The binder covers a patch made mostly of loops on a DKNYY domain-containing protein from Leyella lascolaii, where aromatic rings sit among glycines, polar side chains and acidic groups.

Target sequence: MRTLLISTILMLSLATPAETVTAANTHSRQTASVCQRPQRDRHKKHKRHKRKRHYIITVDKVYYDRQAVSGASASSFKEMKDGYAADDFTVYYEGKKIGGATAMSFKVLGDGYATDGFGVYYKGREMKDATESGFKVLGDGYATDGFNAFYKGREIEDAAVTSFKVLKDGYARDSFNAYYKGRKMD

Starting design, an 87-residue minibinder: MSPKEVLEEFLEIFKRYKNIKDERARIAVALLRMYAEMLLARNYSDAELRGAIAHIVWKMRKIFEKIDTEEVREVLEELEEVKRKLN

This is the structural model for those sequences.
Amino acid sequence: MRTLLISTILMLSLATPAETVTAANTHSRQTASVCQRPQRDRHKKHKRHKRKRHYIITVDKVYYDRQAVSGASASSFKEMKDGYAADDFTVYYEGKKIGGATAMSFKVLGDGYATDGFGVYYKGREMKDATESGFKVLGDGYATDGFNAFYKGREIEDAAVTSFKVLKDGYARDSFNAYYKGRKMD
Amino acid sequence: MSPKEVLEEFLEIFKRYKNIKDERARIAVALLRMYAEMLLARNYSDAELRGAIAHIVWKMRKIFEKIDTEEVREVLEELEEVKRKLN
């Protein structure tokens, strides 16, 4: 919300206002470092997926984020959830082929997780340590395959899966430990 | 053999092995059988079918790497033998 839109300003050419004001203000507002200008970090790291990247399918080509998806079959191409898509032969994550995934049986499980019935994927990468049978997404990036627990595709060491529960805001626990974003606390 | 003939042979192999004892392998064979059925039921080009044949064999090899039983090895060997007859 920066409605500042001042947008108006339009734009403001941003550079113009930024150059003039930023130079002076930045120098004197080092303090705001507390705020750490998350904006800047967000612009560079966290905001990419928020730019509404999506697939565009024309009669004979498929694009993702304005780049052609090489080899995609536009006539059978379908967008799925979480950045996944497939044609009759190939599965894609964010416009890039997922080698080895079987398109016909592919389905998205949520939170970036997916399966093709033979294996499990997180954000387009196969989770070689996960057992597909019994795999389920628990929420907030957590999942289990009945033998191990995972956070964002990475195995959580020594989790007691049978008592594992997802809490909120990145927290989880089992009968022995608590976890934050997949890391044992303590 | 043409790609369709290879896939027809693959389908027969998968039907013979539908009752593999290992449950994960049985599910995998069933999925590959369904894929072969879909490929034969639709009108794909020979190039597309050759790619799918390579994928099926590759996938079965990956299954064998995880589930090293005699039945799984037999399926893989039969698929590879038939694939070698591809034109």

Every structure and binding outcome here is a computational estimate, and none has been measured. Each variant is compared with the parent sequence, the best design up to that point.

Problem: What happens when binder Tyr44, in the loop between helices 2 and 3, changes to Ile?

Solution: Tyr44 to Ile is predicted to weaken binding greatly. The tyrosine hydrogen-bonds to target Asp88 and rests against both Asp88 and Phe89. Isoleucine has neither the hydroxyl nor the ring, which may explain why the variant cannot be placed reliably on the target.

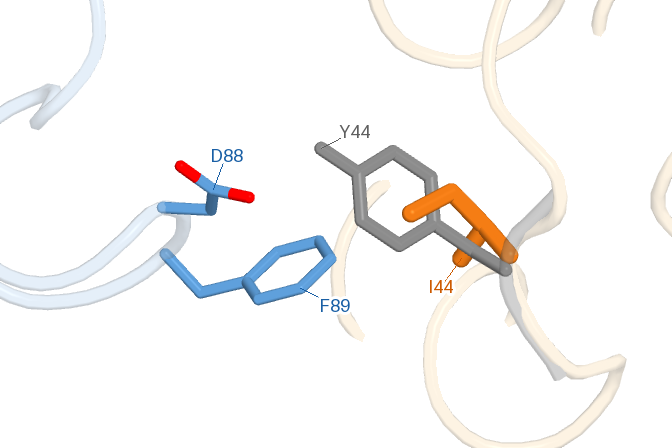
Tyr44 to Ile overlaid on the parent pose near Asp88 and Phe89, with the old side chain gray, the new one orange and target residues blue. In every panel, a dashed line is a polar contact in that particular model; the text goes by what most predictions agree on, which may be fewer bonds.

Problem: How does Ile27 to Asn, in the binder's helix 2, fare?

Solution: It ranks better and joins the parent sequence. Neither side chain keeps in contact with the target, so the contacts leave this gain unexplained.

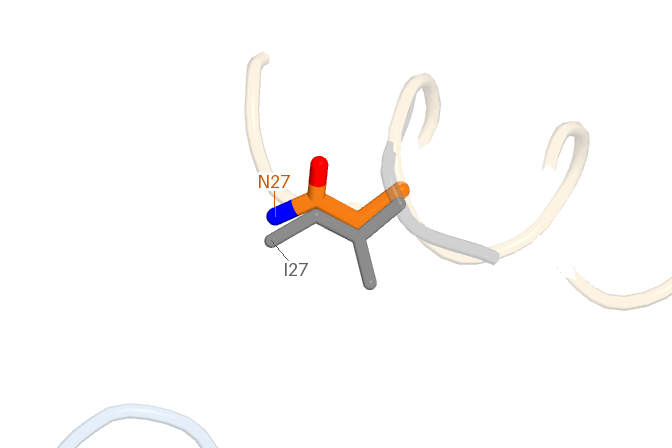
Ile27 to Asn, with no target residue near enough to draw.

Problem: What does Glu48 to Ser do in the binder's helix 3?

Solution: The ranking hardly moves, so Glu48 stays. Serine lies against target Phe89 as glutamate does, suggesting that this contact needs neither length nor charge.

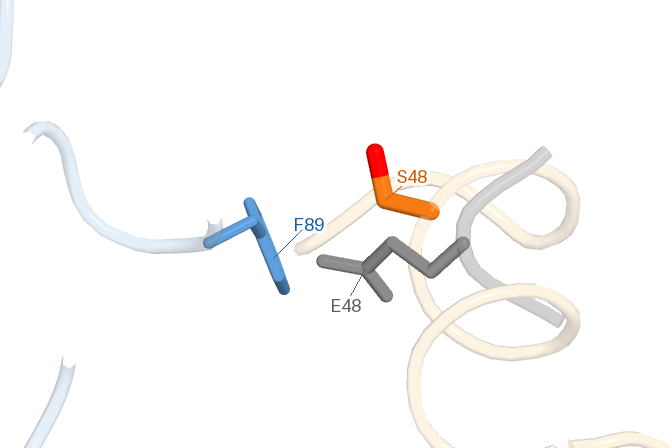
Glu48 to Ser beside target Phe89.

Problem: How does the binder respond to Tyr44 to Glu?

Solution: The substitution is computed to be highly unfavorable. No trustworthy pose emerges to replace the tyrosine's contacts with target Asp88 and Phe89. As with isoleucine, the ring and hydroxyl are gone, and the new negative charge may also repel Asp88.

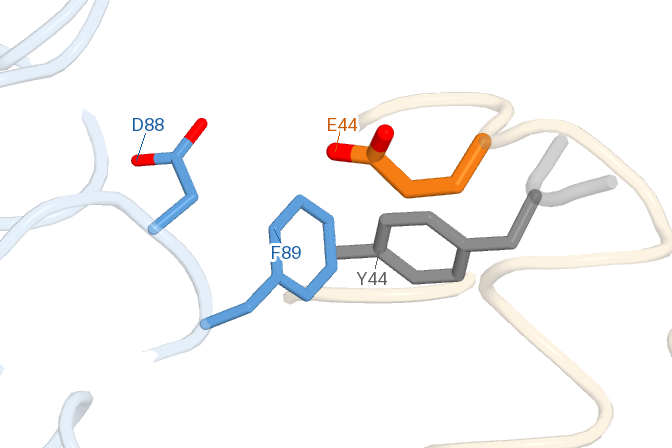
Tyr44 to Glu with target Asp88 and Phe89.

Problem: What about binder Glu48 to Gln?

Solution: Predicted binding is essentially unchanged, and the parent sequence is kept. Glutamine preserves the contact with target Phe89 without the charge, another sign that this position is tolerant.

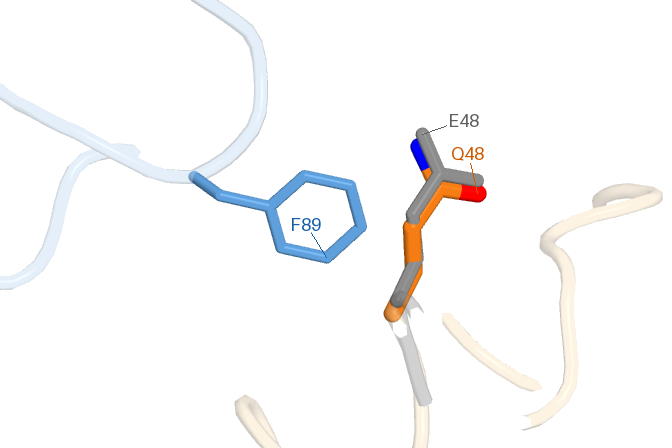
Glu48 to Gln beside target Phe89.

Problem: What follows from His55 to Leu in the binder's helix 3?

Solution: This variant is expected to be a much weaker binder. Histidine sits against target Gly100 and hydrogen-bonds to Thr102. Leucine still reaches Gly100, but its hydrocarbon side chain cannot hydrogen-bond, so losing the link to Thr102 is the likely cost.

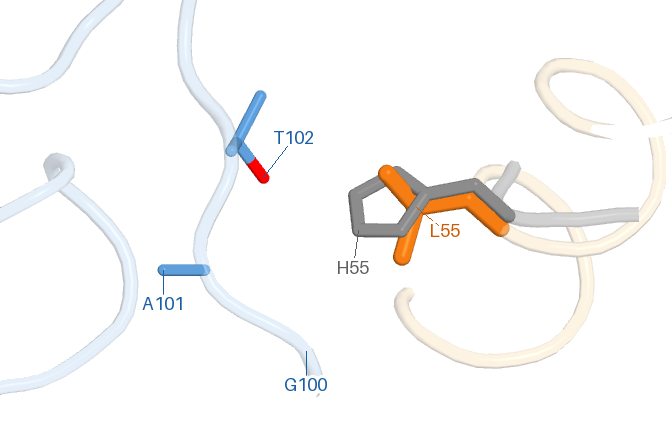
His55 to Leu near target Gly100, Ala101 and Thr102.

Problem: Farther along helix 3, what is the effect of Lys66 to Leu?

Solution: The variant ranks about level with the parent sequence and is not adopted. The lysine only grazes target Phe118, Glu126 and Lys128, and leucine makes no lasting contact. There seems to be little to lose at this edge.

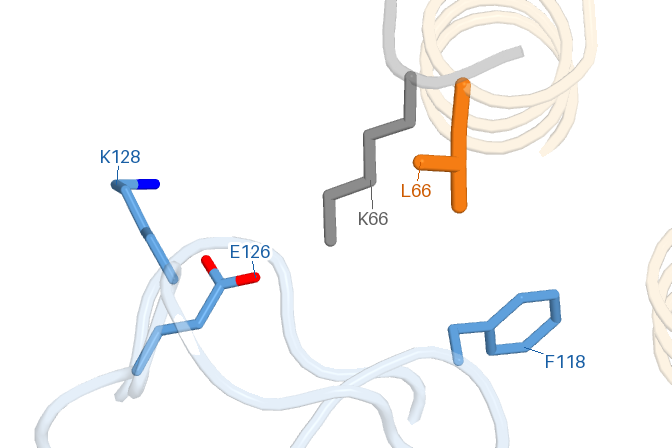
Lys66 to Leu with target Phe118, Glu126 and Lys128.

Problem: How does Ala52 to Tyr, also in helix 3, affect the complex?

Solution: It is predicted to destabilize the complex severely. The binder's alanine nestles against target Phe89, whereas the tyrosine variant has no dependable pose. A methyl group probably fits here in a space too tight for a ring.

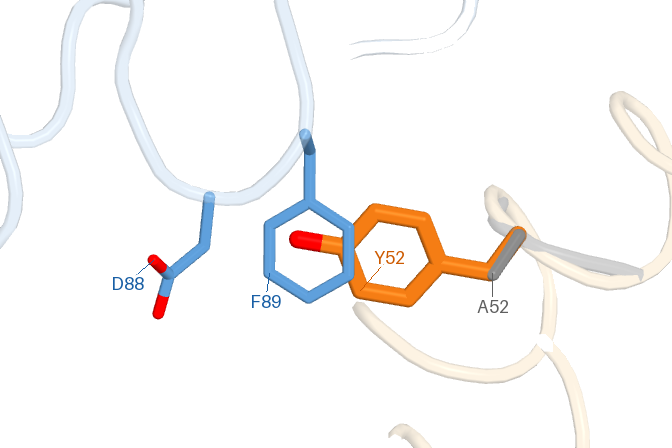
Ala52 to Tyr overlaid on the parent pose, near target Asp88 and Phe89.

Problem: What comes of Lys59 to Ser in the binder's helix 3?

Solution: It ranks far worse. Lysine forms a salt bridge with target Asp116, hydrogen-bonds to the Gly100 backbone and lies along Phe118. Short, neutral serine is unlikely to do these jobs, and the variant's placement becomes uncertain.

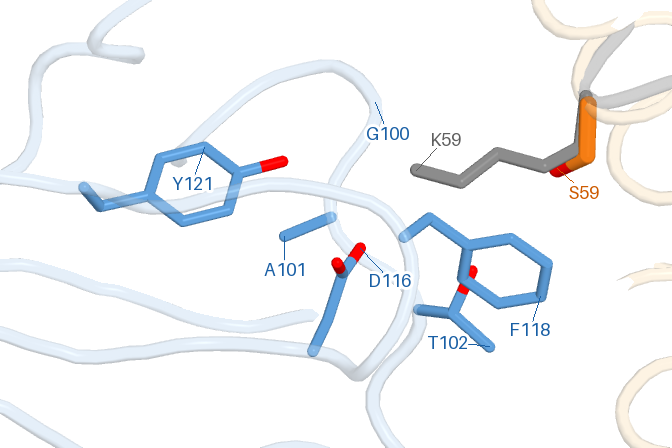
Lys59 to Ser overlaid on the parent pose, among target Gly100, Ala101, Thr102, Asp116, Phe118 and Tyr121.

Problem: Back in the binder's loop, what does Tyr44 to Pro do?

Solution: Predicted binding weakens sharply. Proline keeps none of the tyrosine's hold on target Asp88 and Phe89. Binder Arg42 now leans on Asp88, but binder His55 loses touch with Gly100. Together, the Ile, Glu and Pro variants suggest that this site needs tyrosine's ring, its hydroxyl or both.

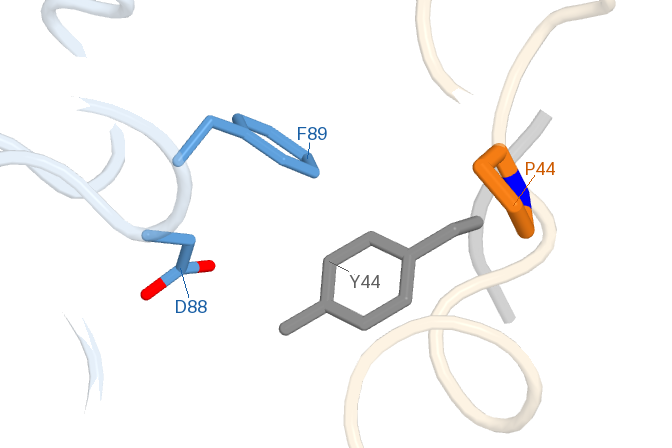
Tyr44 to Pro with target Asp88 and Phe89.

Problem: How does Leu32 to Met, in the binder's helix 2, compare?

Solution: It is computed to be unfavorable, so Leu32 remains. Both side chains touch target Phe118, so no lost contact accounts for the drop. Branched leucine may simply fit the ring better than flexible methionine.

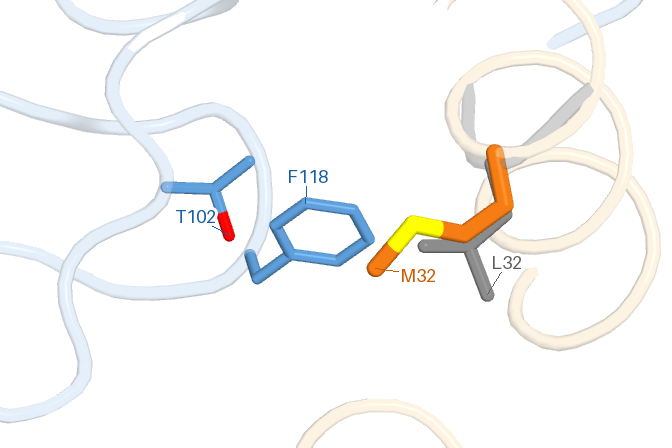
Leu32 to Met near target Thr102 and Phe118, with the old binder overlaid on the new pose.

Problem: One helical turn away, what does Ala28 to Gln do?

Solution: It is predicted to strengthen binding and is carried forward. Glutamine keeps alanine's contact with target Phe118 and adds hydrogen bonds to the Gly117 backbone and Glu132. Elsewhere, binder Arg24 gains a salt bridge with Glu132, and binder Met34 meets target Met104. The amide's reach to polar partners beyond the ring plausibly drives the gain.

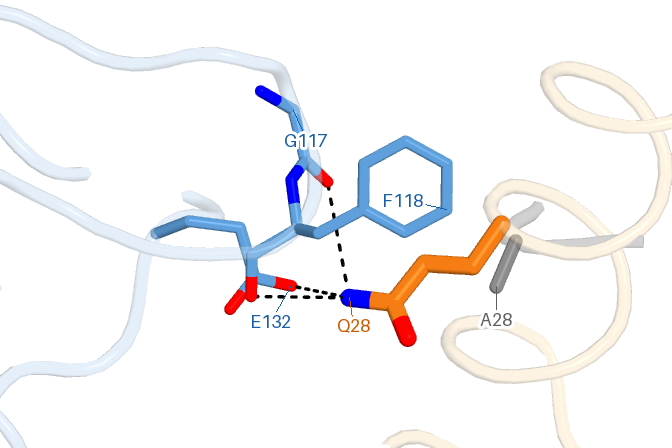
Ala28 to Gln with target Gly117, Phe118 and Glu132.

Problem: In this new parent sequence, what is the result of Leu32 to Gln?

Solution: The variant ranks much worse. Leucine's contact with target Phe118 gives way to a faint brush with Thr102, and the binder shifts. Its Arg24 and Gln28 let go of Glu132, and its Leu31 leaves Gly117. Like methionine, glutamine lacks leucine's compact hydrophobic shape, and its polarity probably deepens the penalty.

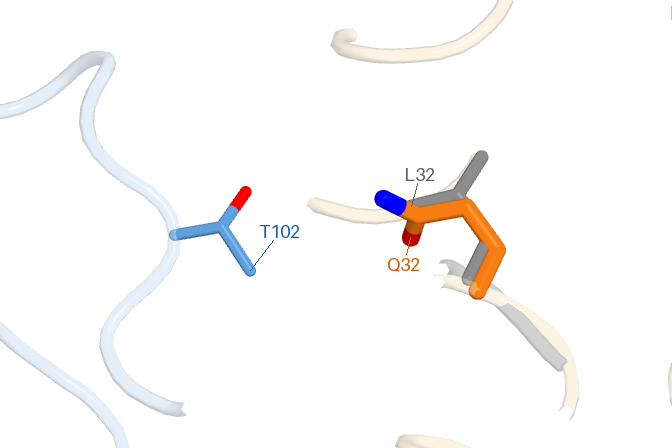
Leu32 to Gln near target Thr102, with the old binder overlaid on the new pose.

Problem: What happens with Trp58 to Leu in the binder's helix 3?

Solution: Expected binding stays about the same, and Trp58 is retained. Tryptophan touches target Gly100, while leucine has no consistent partner. The large ring apparently contributes little.

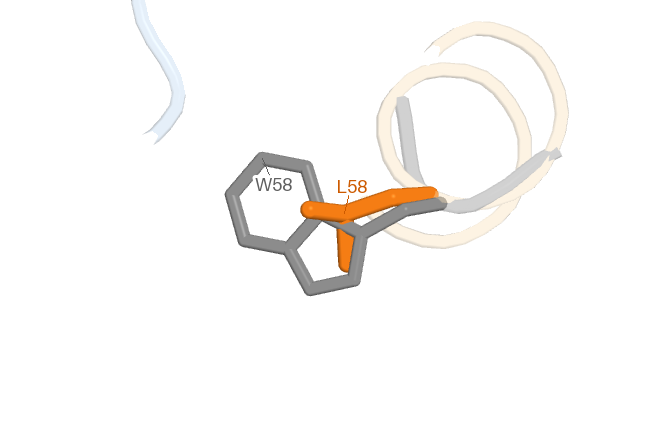
Trp58 to Leu, with the old binder overlaid on the new pose and no target residue near enough to draw.

Problem: How does Arg42 to Leu, in the binder's loop, turn out?

Solution: The substitution is computed to be roughly neutral and is not kept. Arginine's salt bridge with target Asp88 disappears, and leucine forms no steady replacement. The bridge may be worth little because water competes for exposed charges.

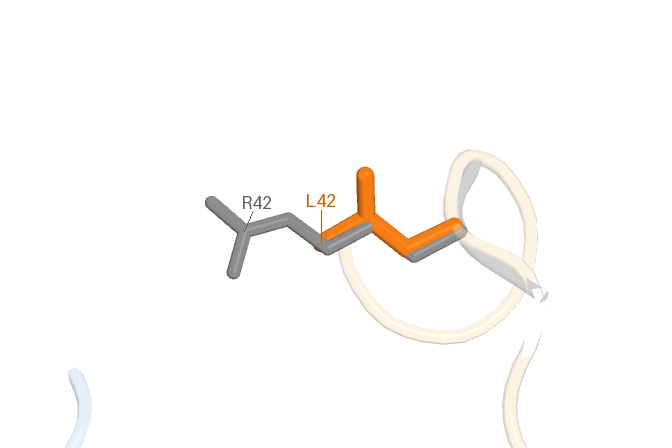
Arg42 to Leu, with the old binder overlaid on the new pose and no target residue near enough to draw.

The best design combines Ile27 to Asn with Ala28 to Gln. It ranks far better than the start, and its interface is predicted with confidence.

Final sequence: MSPKEVLEEFLEIFKRYKNIKDERARNQVALLRMYAEMLLARNYSDAELRGAIAHIVWKMRKIFEKIDTEEVREVLEELEEVKRKLN

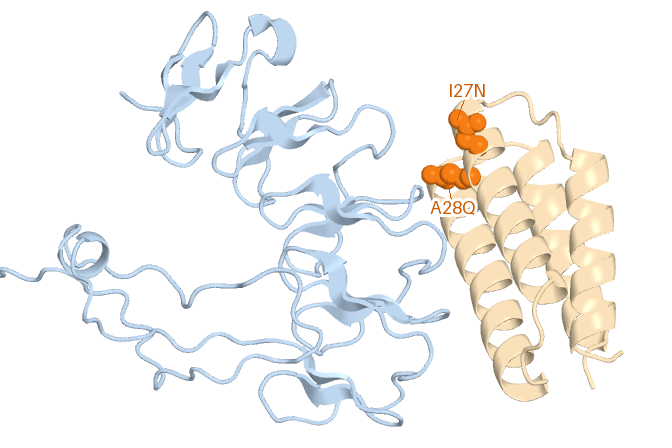
The final complex, with the target pale blue, the binder pale orange and the changed side chains as orange spheres.

The predictions favor a binder that covers target Phe89 and Phe118 with well-fitted side chains and supplies polar partners around them. Near Phe89, that means tyrosine at binder position 44, also bonding to target Asp88, and a small residue at 52. Near Phe118, it means leucine at 32, a long, positive side chain at 59 to reach target Asp116 and Gly100, and glutamine at 28 for Gly117 and Glu132. Position 55 favors a hydrogen-bonding residue such as histidine, facing target Thr102. Asparagine is preferred to isoleucine at 27, for unclear reasons, while 42, 48, 58 and 66 tolerate the substitutions tried.

The changes to avoid are removing the tyrosine at 44, adding bulk at 52, making 55 purely hydrophobic, shortening and neutralizing 59, and trading the leucine at 32 for a flexible or polar side chain.